A minibinder against small ribosomal subunit protein uS11c

The starting design is an 81-residue minibinder that rests a helix and a strand against its target, small ribosomal subunit protein uS11c.

Target sequence: MSKPIRKIGSRRNERRIPKGVIHVQASFNNTIVTVTDVRGQVVSWSSAGACGFKGTKRSTPFAAQTAAENAIRTLMDQGMERAEVMISGPGPGRDTALRAIRRSGVLLSFVRDVTPMPHNGCRPPKKRRV

Starting design: DPPGEYTETYIIPDLRALRRFLRRLLRRLAKYMSKEEQRALRRSIRIVLRLLKKPGHYYIVTITFGPEFIHGTVYARPKNQ

Here is the predicted structure of the unmutated complex.
Amino acid sequence: MSKPIRKIGSRRNERRIPKGVIHVQASFNNTIVTVTDVRGQVVSWSSAGACGFKGTKRSTPFAAQTAAENAIRTLMDQGMERAEVMISGPGPGRDTALRAIRRSGVLLSFVRDVTPMPHNGCRPPKKRRV
Amino acid sequence: DPPGEYTETYIIPDLRALRRFLRRLLRRLAKYMSKEEQRALRRSIRIVLRLLKKPGHYYIVTITFGPEFIHGTVYARPKNQ
Repeated sequence: MSKPIRKIGSRRNERRIPKGVIHVQASFNNTIVTVTDVRGQVVSWSSAGACGFKGTKRSTPFAAQTAAENAIRTLMDQGMERAEVMISGPGPGRDTALRAIRRSGVLLSFVRDVTPMPHNGCRPPKKRRV
Repeated sequence: DPPGEYTETYIIPDLRALRRFLRRLLRRLAKYMSKEEQRALRRSIRIVLRLLKKPGHYYIVTITFGPEFIHGTVYARPKNQ
């Protein structure tokens, strides 16, 4: 008779245990948090300090906390319960973002520092490919 | 909407259009960013595009501009079931 449909507004995590990856890029002037599920259907990102319409402050610890909370909440609303964290960079929002991630209730499988090792050399910006 | 915050939502028909949209967004924001910040944001866009490469999908993009942050969400939805 009727089809039960896709109207399942309150069933955000009825599938397998949702797992995600949290990427934190903490530069001196910005903290960017990117969260995705492992199935690649949802990506949430938040950037602290890179807001052009205000233009007053760079990344602050509070802004980094907010960025992390916003990005994580989006995926938790989709049912994310476990995550791996890949963090890079020495910026001031690094510890604050990690603290927010730990307080979020997401179960952390591990936290890995993936900061790239700098190469010695002065190289002008060249055309780059993405 | 909270004071100082506003949200834009876009329906993007395919990955090619999503890539173009995200590049345009980066260019718009780059005026207010250092080179280091631009590099970091470009890296995040690359992650988004790599993880959302799904043929036969369209995308719903939501961008929220706050006082000290920008928050974006991209959902990949299948075209026609």

The binder's third strand pairs backbone to backbone with target Q41, V43, W45 and S47. Its second helix lies across target H23, Q25, I32 and T36, and its first helix reaches target W45. All structures and outcomes here come from computation, with none measured in the laboratory.

Each step mutates the baseline, meaning the best design so far. Mutations are always in the binder.

1. What does I to V at position 70 do? This third-strand isoleucine lies against target W45, A50 and C51. Prediction: No real change is expected. Valine loses target A50 but keeps the other contacts and the backbone hydrogen bonds, which may matter more. The baseline stays.

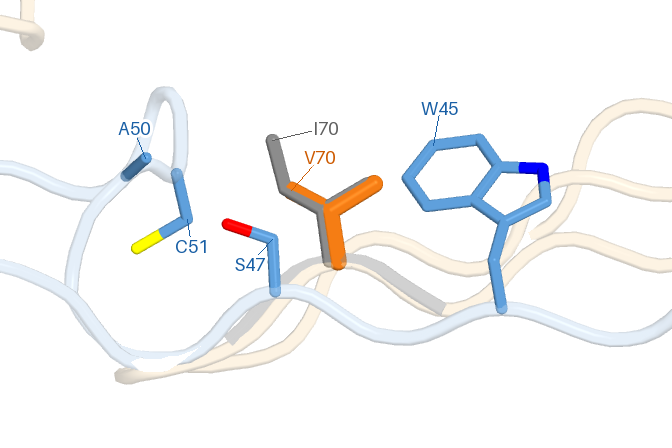
I to V at position 70, with the old side chain gray, the new one orange, and target W45, S47, A50 and C51 blue. In every panel, a dashed line is a polar contact in that particular model; the text follows the consensus of the predictions, so the two can differ.

2. What about Y to F at position 32, A to S at 40, P to L at 67 and F to S at 69? Only loop residue F69 has a firm contact, with target T66. Prediction: The set is expected to be neutral and is dropped. Binder F32 meets target G52 while S69 gives up target T66, so gains and losses may cancel.

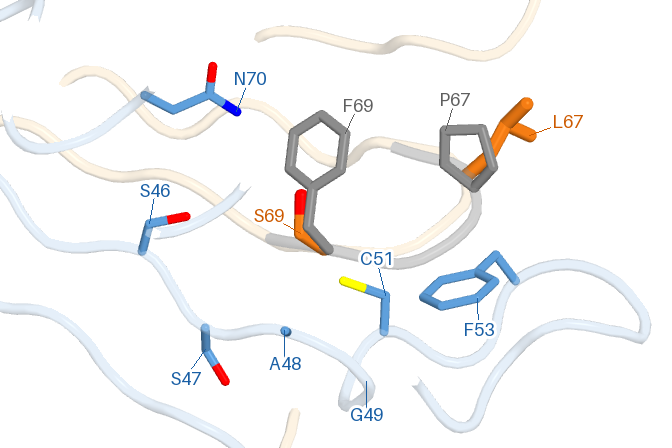
F to S at position 69 and P to L at 67, near target S47, C51, F53 and N70.

3. Does E to N at position 36 matter? This second-helix glutamate has no stable target contact. Prediction: It should make little difference, and the baseline holds. Asparagine finds no partner either, which probably explains the tolerance.

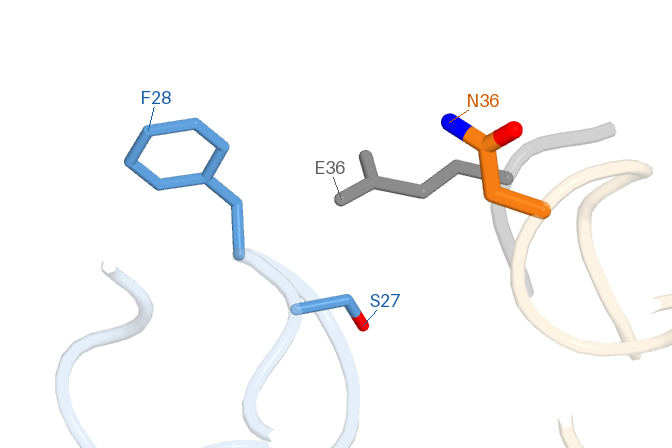
E to N at position 36, near target S27 and F28.

4. What follows from K to P at position 31, Y to S at 32, E to D at 37 and R to E at 43? The first two lack steady contacts; E37 touches target N29 and N30, and R43 hydrogen-bonds to target Q25. Prediction: No net effect is expected, and none is kept. Binder D37 gains a hydrogen bond to target S27, perhaps offsetting the one lost at position 43.

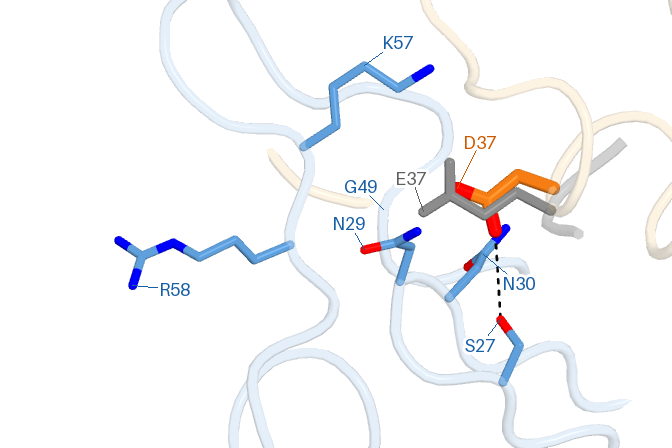
E to D at position 37, near target S27, N29 and N30.

5. How do L to T at position 52 and F to I at 65 fare? The second-helix leucine meets target G40, Q41 and V43, and the second-strand phenylalanine meets target F53. Prediction: They are expected neither to help nor to hurt, so the baseline stands. Both positions lose most or all of their contact, suggesting that this packing contributes little.

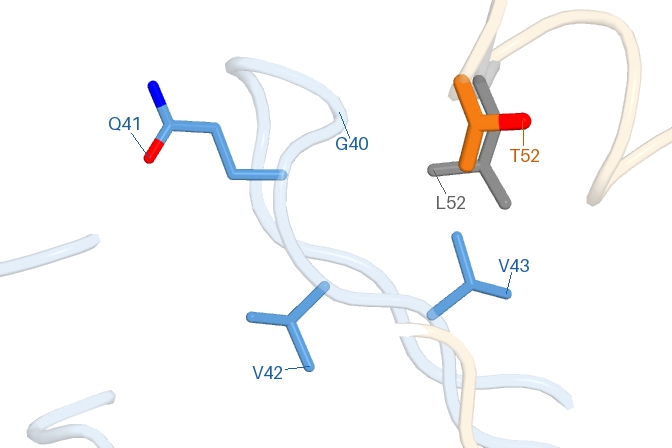
L to T at position 52, near target G40, Q41 and V43.

6. What happens with L to G at position 25, Y to L at 32, K to D at 54 and F to M at 65? Binder L25 touches target W45, Y32 has no steady partner, and F65 touches target F53. Loop residue K54 bonds to the backbone of target R39 and lies along G40 and Q41. Prediction: Little change is expected, and the set is left behind. Those contacts largely vanish while binder L32 reaches target G52; the contacts do not explain why so much loss is tolerated.

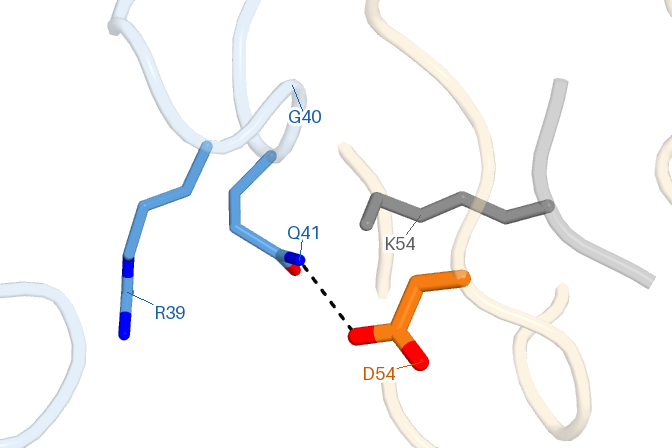
K to D at position 54, near target R39, G40 and Q41.

7. What does L to A at position 51 do? This second-helix leucine rests on target T36. Prediction: The mutation is expected to help greatly, and it enters the baseline. Alanine still touches target T36, and some packing elsewhere is lost. A smaller side chain may let the helix settle more comfortably, though the contacts alone do not account for the gain.

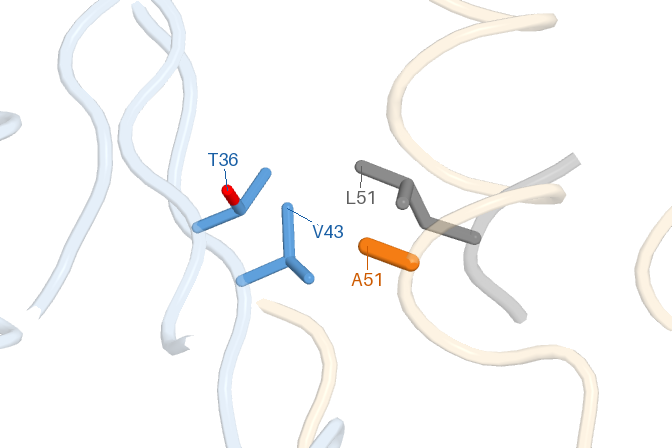
L to A at position 51, near target T36 and V43.

8. What about E to D at position 37 with I to F at 45? In the second helix, E37 touches target N29 and N30, while I45 has no steady partner. Prediction: The pair is expected to help and is carried forward. The shorter aspartate hydrogen-bonds to target S27, and binder F45 and L41 both gain contact with target W45. Covering that large aromatic ring is a plausible benefit, but neither mutation is tested alone.

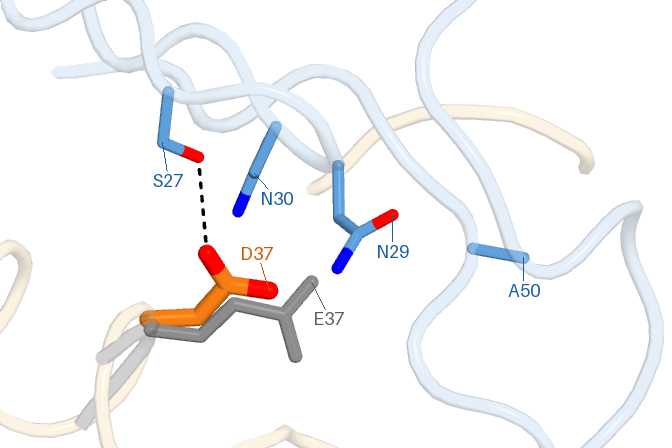
E to D at position 37, near target S27, N29, N30 and A50.

9. How do L to V at position 25 and E to L at 68 fare? The leucine touches target W45, and the loop glutamate pairs its backbone with target G49. Prediction: The expected effect is negligible, so the baseline remains. Valine only grazes target W45. Binder L68 reaches target F62 and keeps the backbone bond, which apparently does not require glutamate.

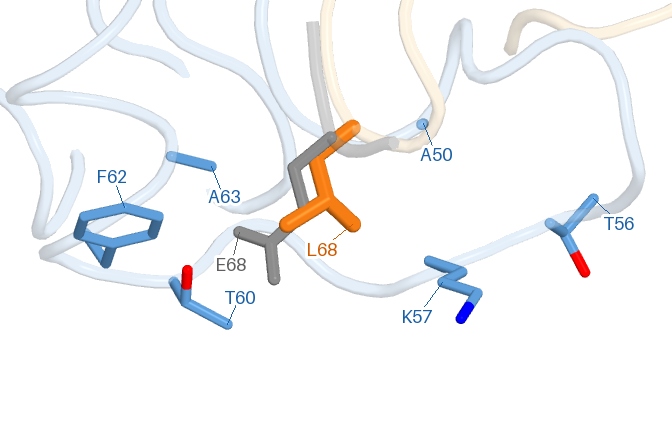
E to L at position 68, near target T60, F62 and A63.

10. What does I to V at position 70 do on this baseline? Isoleucine now touches target W45 and C51, with its backbone bonded to target S46 and S47. Prediction: It is expected to be neutral and is not kept. The bond to target S46 goes, but packing and strand pairing survive, which seems sufficient.

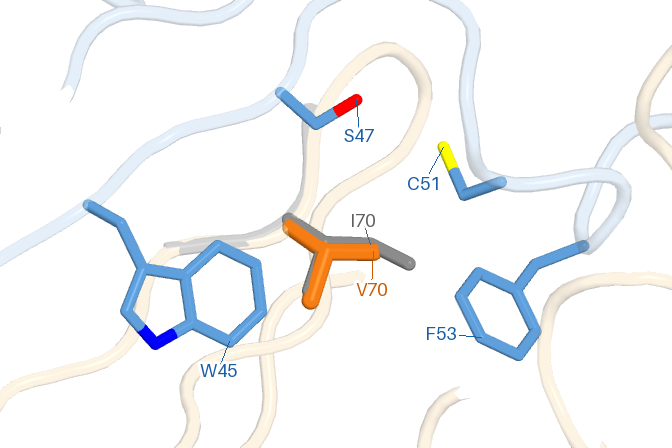
I to V at position 70, near target W45, S47, C51 and F53.

11. What comes of Y to S at position 32, A to M at 40, I to V at 70 and T to S at 73? Here Y32 touches target C51 and F53, the A40 backbone bonds to target Q25, I70 meets target W45 and C51, and T73 meets target T74. Prediction: Together they are expected to help, and all join the baseline. The long, flexible methionine spreads over target Q25, S27, N30 and I32. Binder S32 hydrogen-bonds to the backbone of target G52, S73 bonds to target T74, and V70 preserves the old contacts. The added packing and polar bonds may share the credit.

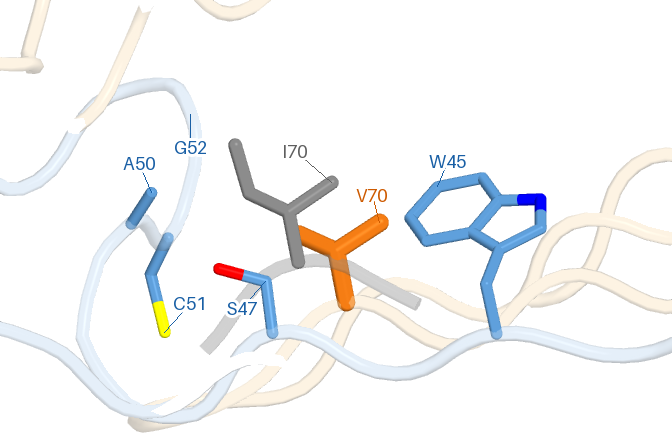
I to V at position 70, near target W45, S47, C51 and G52.

12. What about R to S at position 28, L to K at 29, M to F at 40 and G to W at 72? Binder R28 has no steady partner, L29 brushes target W45 and A50, M40 covers the patch around target Q25, and G72 pairs with the backbone of target W45. Prediction: This set is expected to hurt severely and is discarded. The variant cannot be placed reliably on the target, so its contacts are unknown. Tryptophan might crowd the paired strands, but any of the mutations could contribute.

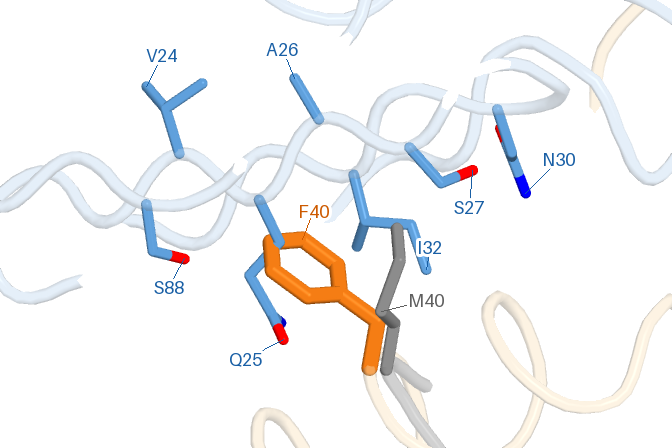
M to F at position 40, laid onto the earlier design's pose, near target Q25, S27, N30 and I32.

13. Does V to I at position 70 matter? Valine sits against target W45 and C51. Prediction: No appreciable change is expected, so valine stays. Isoleucine loses target C51 but retains W45 and the backbone bonds; either branched side chain seems to suit this strand.

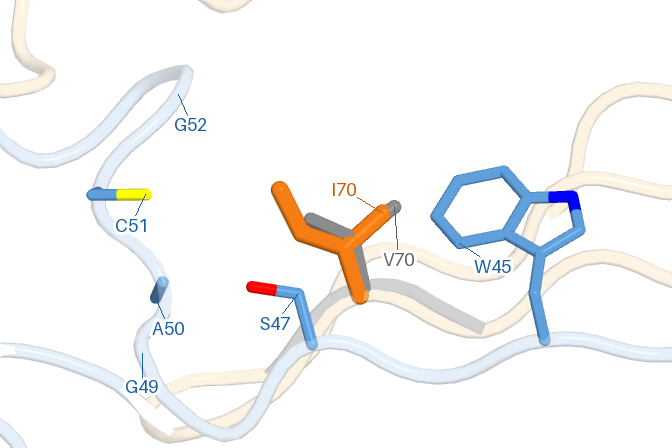
V to I at position 70, near target W45, S47 and C51.

14. How do D to F at position 37 and E to H at 68 fare? Aspartate bonds to target S27 and touches N30, while glutamate now only skims target G49 and its surroundings. Prediction: The pair is expected to hurt and is dropped. Phenylalanine meets target N30, I32, S47 and F53 but cannot make aspartate's hydrogen bond, and histidine makes only glancing contact. Binder L25, S32 and M33 lose their contacts, so the added bulk may displace the first helix, although neither mutation is isolated.

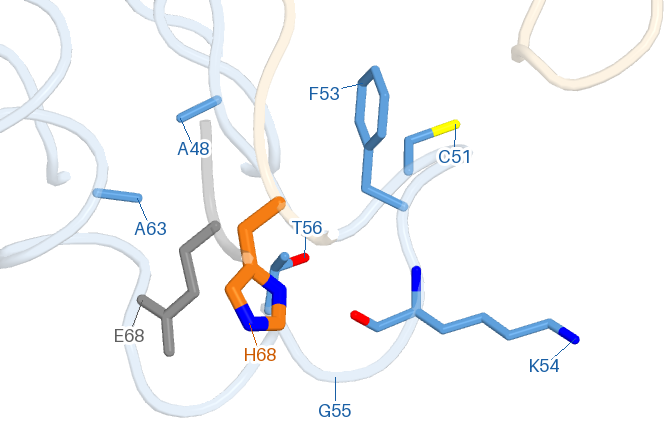
E to H at position 68, near target A48, F53 and K54.

15. What does S to D at position 34 do? This loop serine lightly touches target N29. Prediction: The effect should be minimal, and the baseline is unchanged. Aspartate hydrogen-bonds to target N29, but binder M33 loses target A50, possibly an even trade.

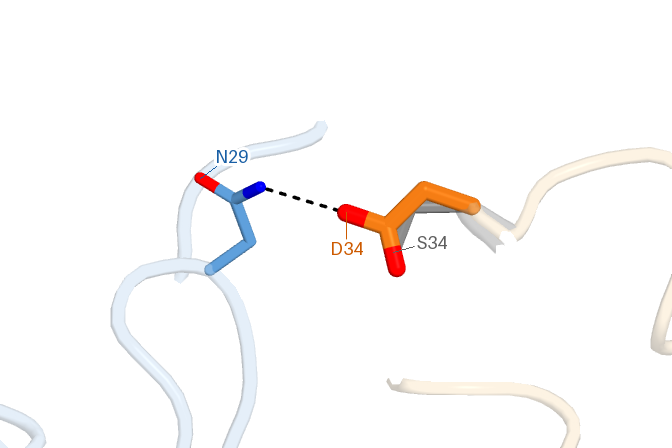
S to D at position 34, near target N29.

16. What follows from S to Q at position 34 and H to T at 71? Serine grazes target N29; the third-strand histidine bonds to target T74 and the W45 backbone, and touches N70. Prediction: They are expected neither to help nor to hurt, and are not kept. Glutamine stays marginal, while threonine bonds to target S46 and N70, apparently replacing one polar network with another.

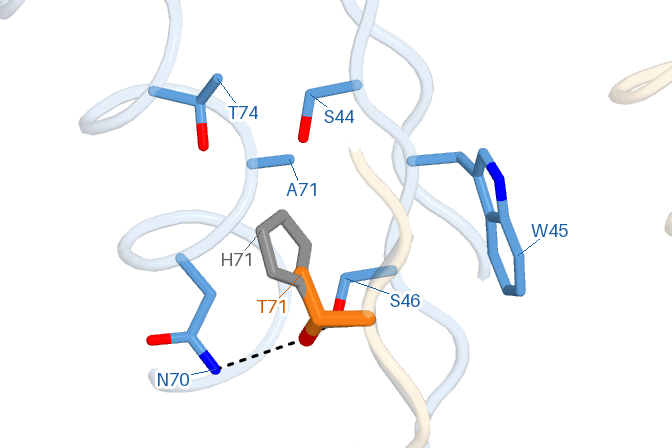
H to T at position 71, near target W45, S46, N70 and T74.

The best design is the baseline from step 11, which carries the mutations of steps 7, 8 and 11. It is predicted to be far better than the start, and its interface is modelled with confidence.

Final design: DPPGEYTETYIIPDLRALRRFLRRLLRRLAKSMSKEDQRMLRRSFRIVLRALKKPGHYYIVTITFGPEFVHGSVYARPKNQ

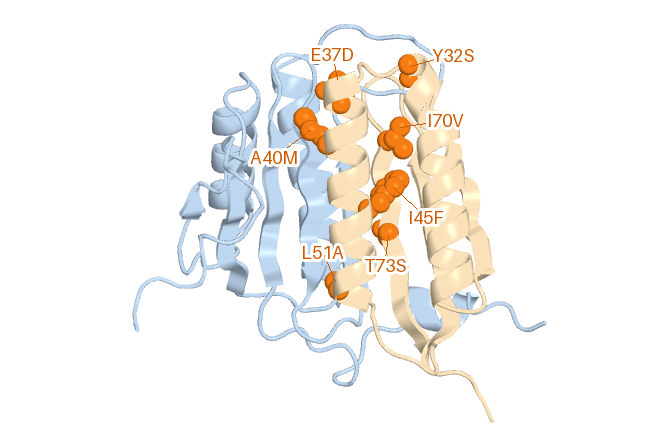
The final complex, with the target pale blue, the binder pale orange and side chains that differ from the start as orange spheres.

The predictions favor a binder whose strand pairs with the target backbone through positions 70, 72, 74 and 76. Valine or isoleucine suits position 70, and a polar histidine or threonine suits 71. In the best design, hydrophobic L25, L41, F45 and V70 surround target W45.

Along the second helix, the clearest preference is for a small alanine over leucine at 51, facing target T36. Aspartate at 37, methionine at 40 and phenylalanine at 45 are favored in combinations, as are hydrogen-bonding serines at 32 and 73 outside that helix. Positions 34, 36, 52 and 65 look tolerant. The predictions disfavor the sets that put bulky aromatics at 37, or at 40 and 72, so these are best avoided, though the accompanying mutations may share the blame.